Biochemist: Our target is a bacterial DUF4326 domain-containing protein, and the binder is a nanobody. Structures and outcomes alike are computed, so read every effect on binding as a prediction, not a measurement.
Target sequence: MTPQRIQRKRTKGWRMPPNTVSVTRPGKWGNPFTGVAAAANFKTWLAGNPVLNIHAGRPPSAEAIRAELAGKNLACWCKVGEPCHGDVLLEVANS
Starting nanobody: QVQLVESGGGLVQPGRSLRLSCAASGYDIRDDNAAWYRQAPGKQRELVASIGNTGSTYYADSVKGRFTISRDNGKNTVYLQMNSLKPEDTAVYYCNVDDEEYWGQGTQVTVSS

The predicted pose of the binder on its target:
Amino acid sequence: MTPQRIQRKRTKGWRMPPNTVSVTRPGKWGNPFTGVAAAANFKTWLAGNPVLNIHAGRPPSAEAIRAELAGKNLACWCKVGEPCHGDVLLEVANS
Amino acid sequence: QVQLVESGGGLVQPGRSLRLSCAASGYDIRDDNAAWYRQAPGKQRELVASIGNTGSTYYADSVKGRFTISRDNGKNTVYLQMNSLKPEDTAVYYCNVDDEEYWGQGTQVTVSS
Repeated sequence: MTPQRIQRKRTKGWRMPPNTVSVTRPGKWGNPFTGVAAAANFKTWLAGNPVLNIHAGRPPSAEAIRAELAGKNLACWCKVGEPCHGDVLLEVANS
Repeated sequence: QVQLVESGGGLVQPGRSLRLSCAASGYDIRDDNAAWYRQAPGKQRELVASIGNTGSTYYADSVKGRFTISRDNGKNTVYLQMNSLKPEDTAVYYCNVDDEEYWGQGTQVTVSS
């Protein structure tokens, strides 16, 4: 099965699917950027950017992302089809 | 009604230990990431440690090797073991789950001779 980006829900009875990591804040994989450009900033930050490092610190390495997230679904609050840092992590983890 | 209740704070001498607890009620936290933050007087709230739904952990550099975050999903509770406490650890400690949605009231930790 191809790892997927999962939309978390707050509806009663919703549970995290198996083999799924939550990438929301306050967790380790949370997006330190906010606003309409948050996903784009996250992508640029992971690729290396001294200005964004001032705001968010050093990004995790691609090796760390693969080691922990490869082959796993990644869950966040973003709606399906909306820009999401979870999509960036999913691509890096499985590429 | 969702509540997070922090406990375990107090006044201790440098080098001692405290264990903080964050008990959740009205909400099952097992699918959430959880964290401890702290805020000292006149300073911004800062992340101290976090633990993911899978148990993966993160620590601020200032507490690595001294603090341990853990969770017991059966008790719906998150813990912070604080060893080798220093005066600069003095702060109100807050528990957070669900992307800043639910916060506790805070518990004071004071490290002073």
Residues are counted sequentially along each chain as shown, not by an antibody scheme. How does this starting design sit?

Structural biologist: All three CDRs touch the target, whose surface here is rich in positive charge. In CDR1, the binder's D31 and D32 form salt bridges with the target's R15 and R8, and N33 hydrogen-bonds to S22 and T24. In CDR2, S50 and N53 hydrogen-bond to the target's backbone, and Y58 lies against K28. In CDR3, D98 pairs with R10 and D99 with R25. The target's P26 sits in the middle, against N33, A35 and Y37.

Biochemist: Take N33H in CDR1 with N96I and D99Y in CDR3. Is the binder improved by these mutations?

Structural biologist: It appears not; predicted binding is far worse. N33 gives up an asparagine that bonds to S22 and T24, N96 only grazes P26, and D99 holds R25. The model finds no trustworthy placement for this design, so the new contacts can't be read and no single mutation can be blamed.

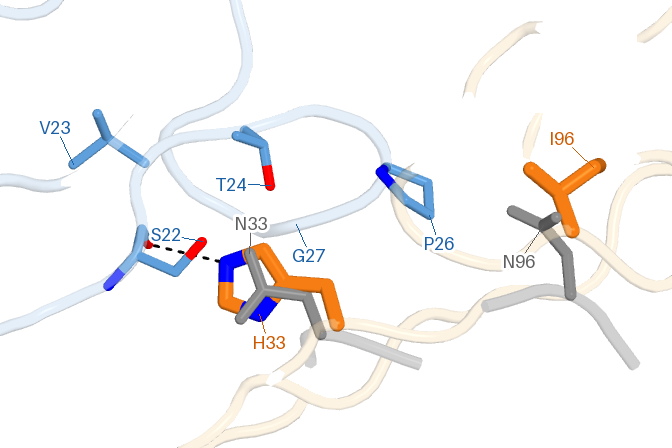
Close-up of N33H and N96I, old side chains gray and new ones orange, with the target's S22, V23, T24, P26 and G27 in blue. In every panel, a dashed line is a polar contact in that particular model; the text counts only contacts that most of the models share.

Biochemist: Now three in CDR2, again on the starting design: S50M, T54L and T57Q. Does the variant bind the target worse?

Structural biologist: Yes, worse, by prediction. S50's side chain hydrogen-bonds to the backbone of P26; M50 lies against G27 and K28 instead. L54 shifts from V21 to T20, and Q57 loses a faint touch on K28. Methionine can't replace serine's hydrogen bond, which may be part of the cost, though the three mutations aren't separated.

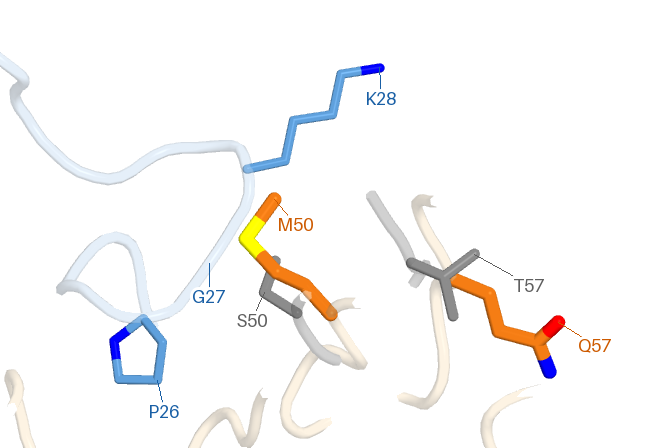
Close-up of S50M and T57Q beside the target's P26, G27 and K28.

Biochemist: What about N53E in CDR2 with D98E and D99P in CDR3: does binding get worse or better?

Structural biologist: Worse, most likely, and by a large margin. N53 hydrogen-bonds to the backbone of T20 and S22, D98 pairs with R10, and D99 pairs with R25, so all three are working positions. Again the modelled placement is unreliable, and the contacts can't say which change does the damage.

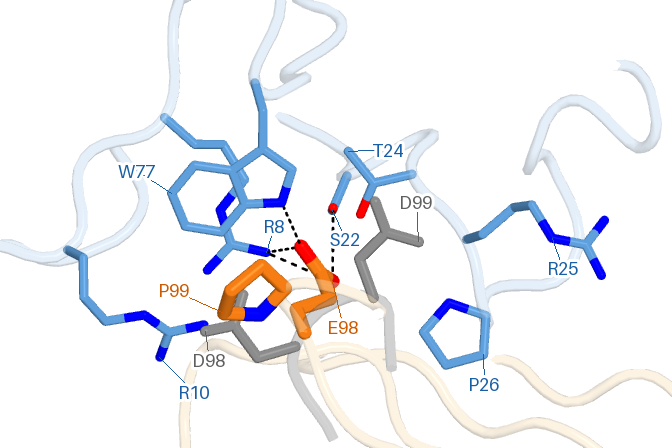
Close-up of D98E and D99P beside the target's R8, R10, S22, T24, R25, P26 and W77.

Biochemist: Y58N, alone, at the edge of CDR2. Is the binder improved?

Structural biologist: It appears so; the prediction is better, and Y58N is carried forward. The listed contact doesn't change: tyrosine and asparagine both lie against K28. Perhaps a small polar side chain suits that charged lysine better than a bulky ring, but the contacts alone don't show it.

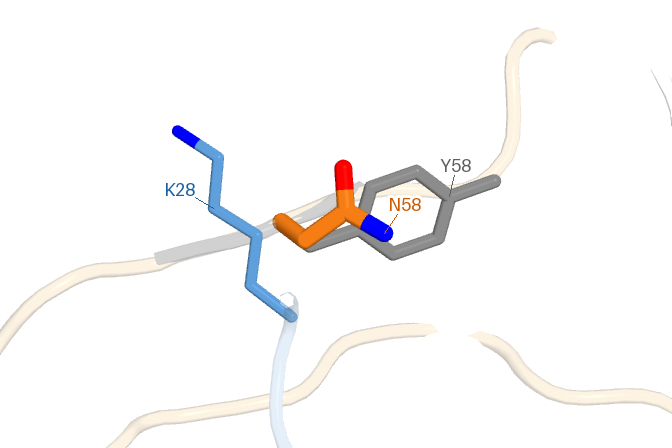
Close-up of Y58N beside the target's K28.

Biochemist: On that running best, add G52D in CDR2 with D99Y and E100D in CDR3. Is this one going to bind worse?

Structural biologist: No, better, as modelled, and all three are carried forward. Y99 loses D99's salt bridge with R25 but still lies against that arginine and keeps the backbone-to-backbone hydrogen bond. D100 now makes the salt bridge. D52 merely brushes V21, while S50 and S56 lose their hydrogen bonds to P26 and E68. My inference is that R25 gains by having a ring and an acid together, though the mutations came as a set.

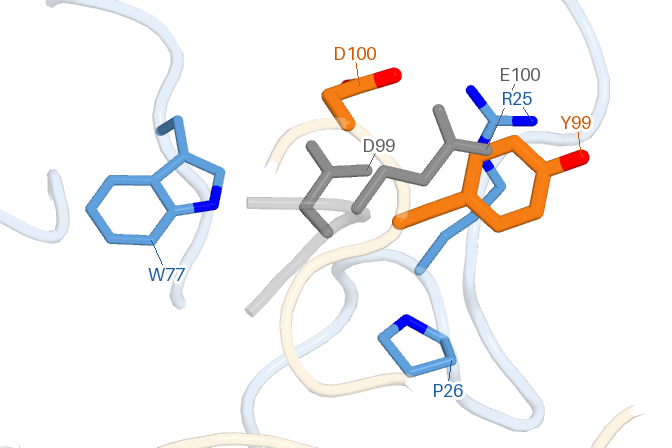
Close-up of D99Y and E100D beside the target's R25, P26 and W77.

Biochemist: E101D, also in CDR3, by itself. Better or worse?

Structural biologist: Most likely neither, so the running best stays as it is. E101 hardly meets R10, whereas D101 forms a salt bridge with it. D98 also picks up W77, but N96 comes away from P26. The gains and the loss may simply cancel.

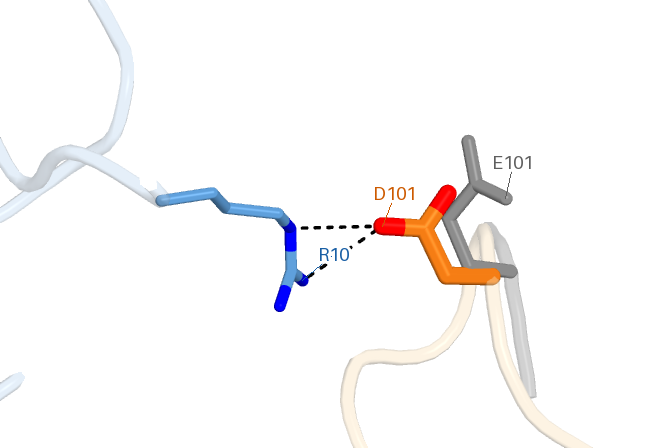
Close-up of E101D beside the target's R10.

Biochemist: R30G in CDR1, with N96S and E101I in CDR3. Is that an improvement?

Structural biologist: It appears not; computed binding is far worse. G30 no longer reaches R15, S96 has a weaker hold on P26, and I101 still only grazes R10. N33, S50 and Y99 each gain a contact, which doesn't rescue the design. Isoleucine removes an acid near R10, a plausible cost, but the three mutations can't be told apart.

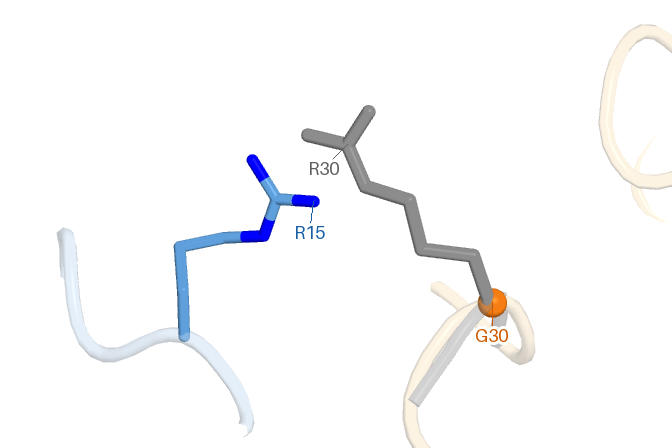
Close-up of R30G beside the target's R15.

Biochemist: D32N and N33V in CDR1, plus Y99D in CDR3. Does the variant bind worse?

Structural biologist: Yes, far worse, by prediction. N32 trades a salt bridge with R8 for a hydrogen bond. V33 still touches P26 and G27 but loses N33's hydrogen bonds to the backbone of S22 and T24. D99 regains a salt bridge with R25 and loses the backbone pairing. Valine's side chain can't hydrogen-bond, which probably hurts, but it isn't tested alone here.

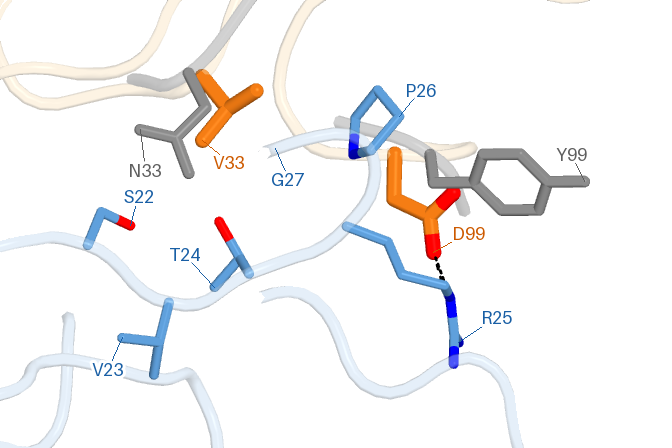
Close-up of N33V and Y99D beside the target's S22, V23, T24, R25, P26 and G27.

Biochemist: Then N33T on its own. Better or worse?

Structural biologist: Worse, most likely. T33 keeps P26 and G27 but loses both hydrogen bonds to the backbone of S22 and T24, and nearby N53 comes away from V21 and S22. With only one mutation, the effect belongs to position 33. Threonine is polar but lacks asparagine's amide, which seems to be what this spot uses.

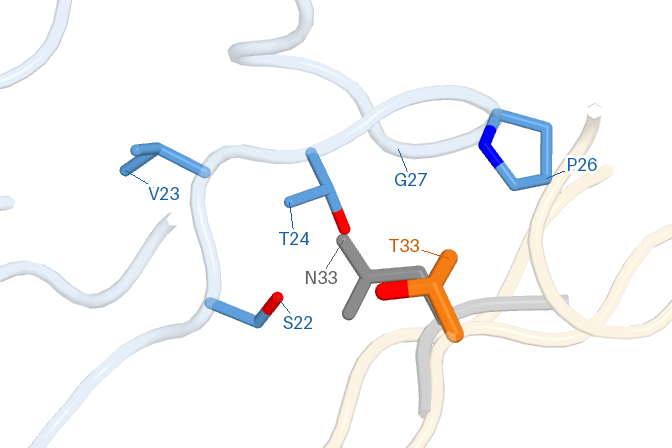
Close-up of N33T beside the target's S22, V23, T24, P26 and G27.

Biochemist: Back to position 58 with N58D. Is the binder improved?

Structural biologist: It appears not; the prediction is about level, and N58 stays. D58 lies against K28 just as N58 does. No salt bridge forms, which may be why the added negative charge brings no benefit.

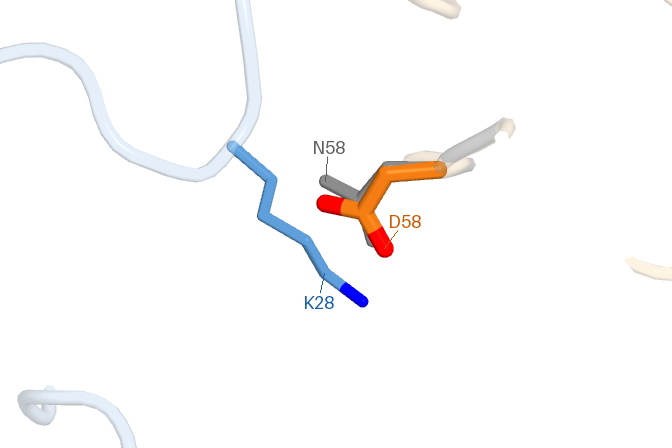
Close-up of N58D beside the target's K28.

Biochemist: D52G, N58Y and Y99D restore three of the starting residues while leaving D100 in place. Is this going to bind worse?

Structural biologist: Yes, worse, as modelled. D99 recovers its salt bridge with R25 and keeps the backbone hydrogen bond, Y58 still lies against K28, and G52 loses only a faint touch on V21. D98 even gains W77. So an extra salt bridge doesn't guarantee a better design; tyrosine's broader surface at 99 may be worth more, though three positions moved.

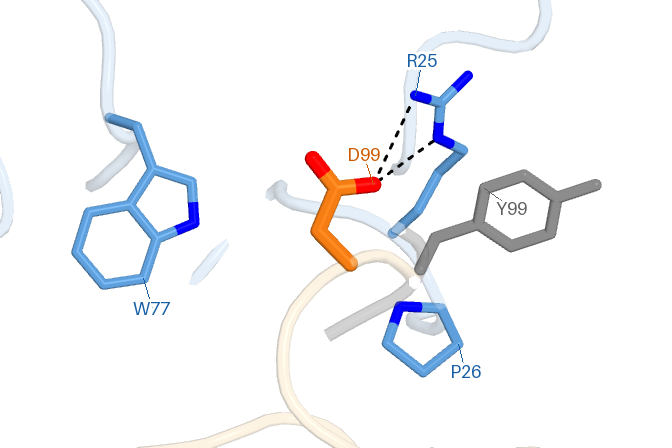
Close-up of Y99D beside the target's R25, P26 and W77.

Biochemist: A35P in CDR1, with N96R and Y99S in CDR3: worse or better?

Structural biologist: Worse, most likely, and by a lot. A35 and N96 both rest on P26, and Y99 covers R25. The model can't place this design reliably, so its contacts are unknown. R96 would add positive charge facing a surface already full of arginines, one possible reason among three mutations.

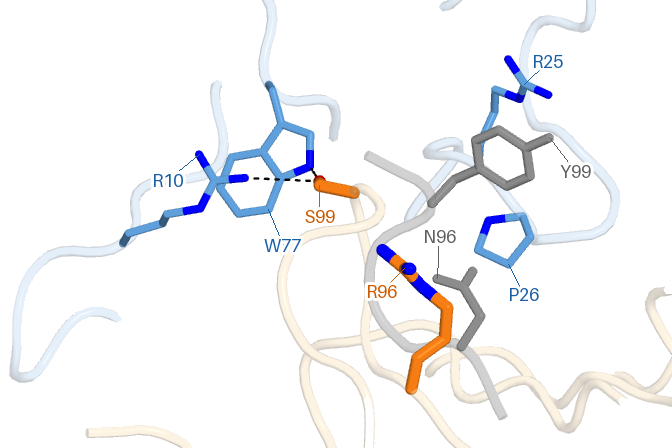
Close-up of Y99S and N96R beside the target's R10, R25, P26 and W77.

Biochemist: R30F in CDR1, D52E in CDR2 and Y102F in CDR3. Is the binder improved?

Structural biologist: It appears not; predicted binding is far worse. F30 leaves R15. E52 gains a hydrogen bond to the backbone of K28, and F102 settles against R10, while D98 swaps R10 for R8 and N96 loses P26. With contacts gained as well as lost, the list doesn't explain so large a drop.

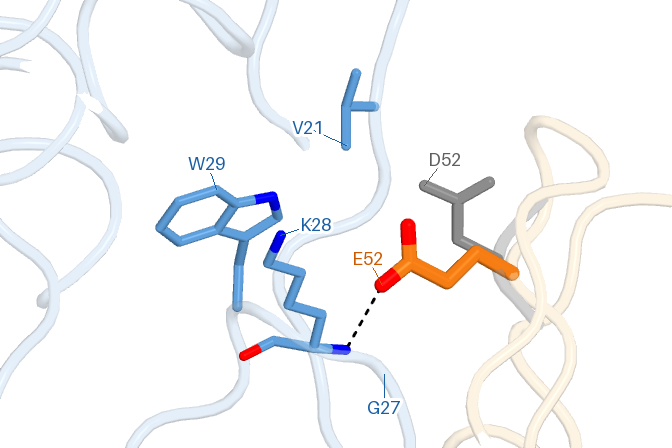
Close-up of D52E beside the target's V21, G27, K28 and W29.

Biochemist: R30Y in CDR1, with D98E and Y102M in CDR3. Does it bind the target worse?

Structural biologist: Yes, worse, by prediction. Y30 still rests on R15. E98 leaves R10 to pair with R8 and hydrogen-bond to S22 and T24, M102 loses a slight touch on R10, and Y99 slides from R25 to R10. Glutamate's extra length may disturb its neighbour Y99, but that's only an inference from a triple change.

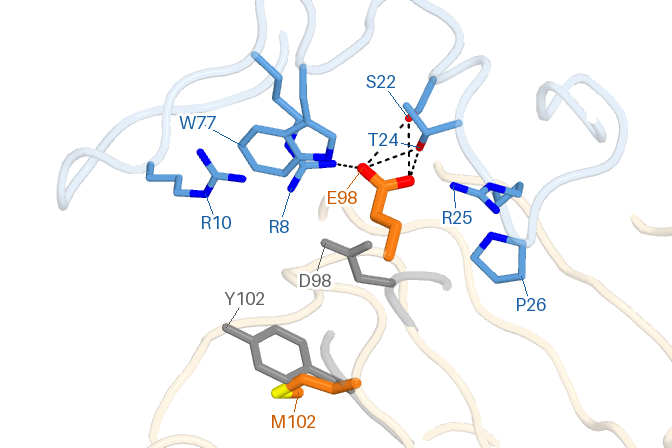
Close-up of D98E and Y102M beside the target's R8, R10, S22, T24, R25, P26 and W77.

Biochemist: Y99T alone, then. Better or worse?

Structural biologist: Worse, most likely. T99 keeps the backbone pairing with R25, adds a side-chain hydrogen bond to that residue's backbone, and still touches it. D98 gains W77 too. What goes is the large aromatic ring, so the ring itself probably matters against R25.

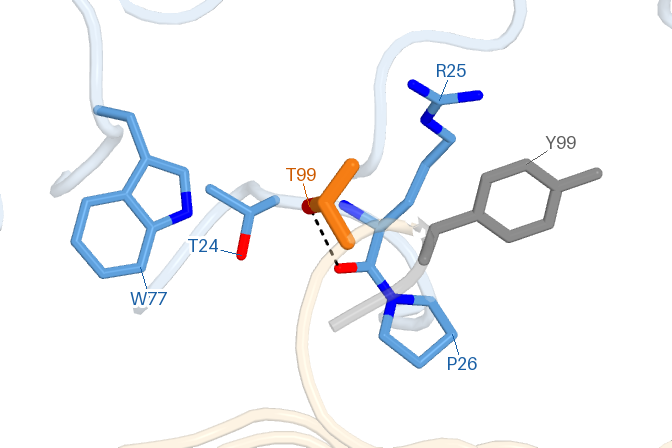
Close-up of Y99T beside the target's T24, R25, P26 and W77.

Biochemist: Y27L and D32A in CDR1, with E101D returning in CDR3. Is the binder improved?

Structural biologist: It appears so; the prediction is better, and all three are carried forward. A32 gives up the salt bridge with R8, and L27 loses a faint touch on R10. D101 pairs with R10, D98 now pairs with R8, N33 adds hydrogen bonds to the side chains of S22 and T24, and S50 recovers its bond to P26. Removing D32's charge may free R8 for D98. E101D alone was neutral, so the gain seems to need Y27L, D32A or the combination.

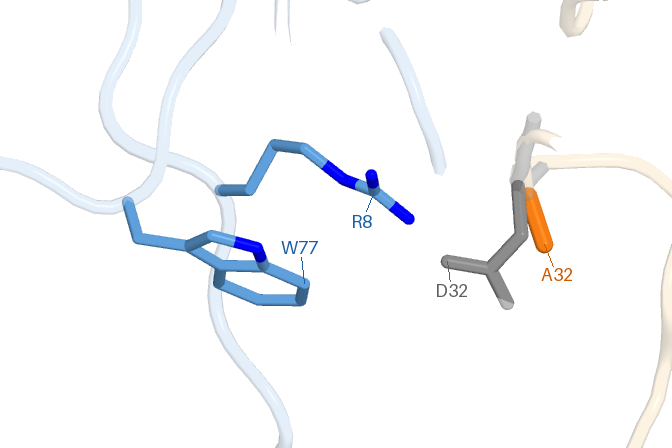
Close-up of D32A beside the target's R8 and W77.

Biochemist: On this new running best, N33D in CDR1 with N96D and Y99L in CDR3. Will it bind worse?

Structural biologist: Yes, far worse, as computed. D33 gains a salt bridge with R8 but loses the hydrogen bonds to the backbone of S22 and T24. D96 rests on P26, L99 loses R25 altogether, and D101 lets go of R10. Leucine offers neither a ring nor polarity to R25, a likely cost, though not an isolated one.

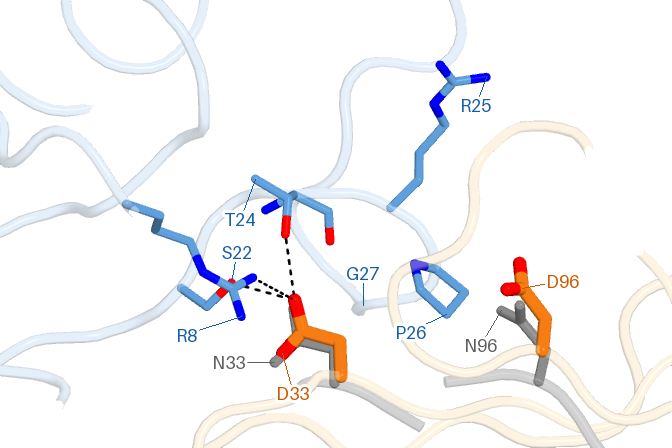
Close-up of N33D and N96D beside the target's R8, S22, T24, R25, P26 and G27.

Biochemist: A35G in CDR1, with D98S and D100F in CDR3. Better or worse?

Structural biologist: Worse, most likely, and by a large margin. S98 loses the salt bridge with R8 and keeps only light touches nearby. G35 loosens its contact with P26, and F100 loses a slight one with R25. Serine has no charge to offer R8, which probably contributes.

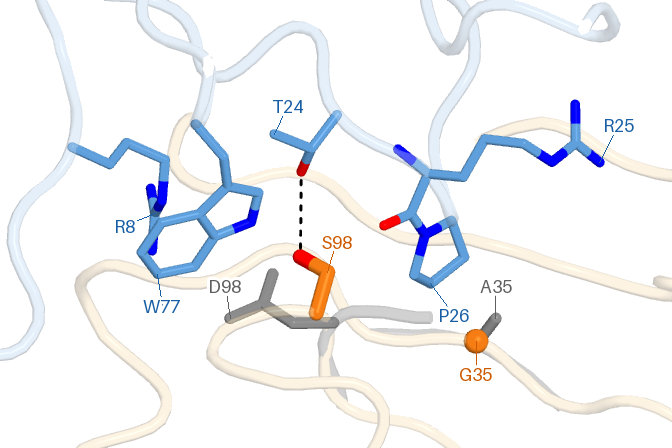
Close-up of D98S and A35G beside the target's R8, T24, R25, P26 and W77.

Biochemist: And D31F and N33D in CDR1 with D98E in CDR3. Is that an improvement?

Structural biologist: It appears not; predicted binding is far worse. D31 pairs with R15 and hydrogen-bonds to the backbone of M16, N33 holds S22 and T24, and D98 holds R8. The modelled placement is unreliable, so the new contacts are unknown. Phenylalanine can't pair with R15, but the three changes can't be separated.

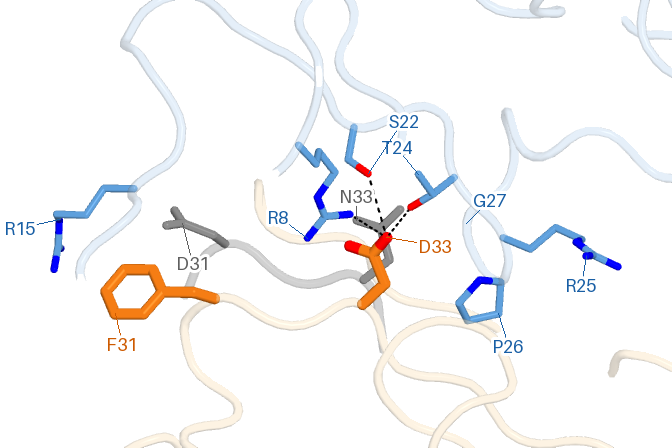
Close-up of N33D and D31F beside the target's R8, R15, S22, T24, R25, P26 and G27.

Biochemist: So where does the running best end up?

Structural biologist: With Y27L, D32A, G52D, Y58N, D99Y, E100D and E101D, and it is predicted to be far better than the start.
Final nanobody: QVQLVESGGGLVQPGRSLRLSCAASGLDIRDANAAWYRQAPGKQRELVASIDNTGSTNYADSVKGRFTISRDNGKNTVYLQMNSLKPEDTAVYYCNVDYDDYWGQGTQVTVSS

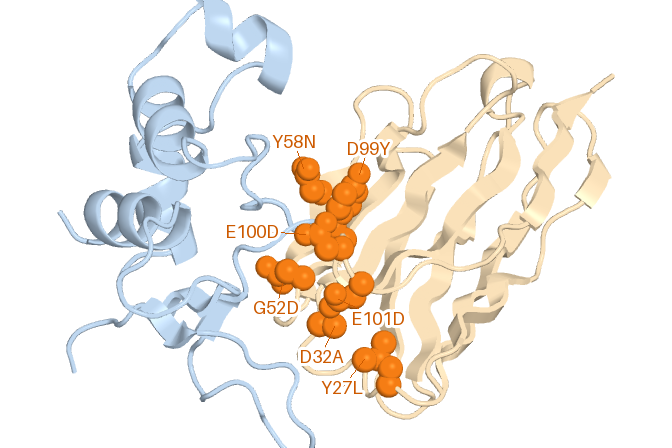
The whole final complex, target pale blue and binder pale orange, with the side chains that differ from the start shown as orange spheres.

Biochemist: What does this target want from a binder?

Structural biologist: The predictions favor asparagine at 33, bonding to the backbone of S22 and T24. Threonine alone is worse there, and histidine, valine and aspartate appear only in losing sets. They favor tyrosine at 99 over R25: threonine alone is worse, and the other replacements fall in company.

Biochemist: And the acids?

Structural biologist: They need placing, not just adding. D31 faces R15, D98 faces R8 and D101 faces R10. Glutamate or serine at 98 always comes with a loss, though never alone. An acid at 32 seems dispensable, since D32A belongs to an improved set.

Biochemist: What about CDR2 and the center?

Structural biologist: Keep a small polar residue at 58, beside K28; asparagine beats tyrosine, and aspartate is about equal. S50 and N53 are best kept for their hydrogen bonds to the target's backbone, and A35 for its fit against P26, though each was changed only within losing sets.

Biochemist: What should we avoid?

Structural biologist: Avoid trading N33's hydrogen bonds or Y99's ring for one more salt bridge. Be wary of changing N96 or R30 too: every set that does so is predicted to be worse, but none isolates either position, and R30's value beside the like-charged R15 remains unexplained.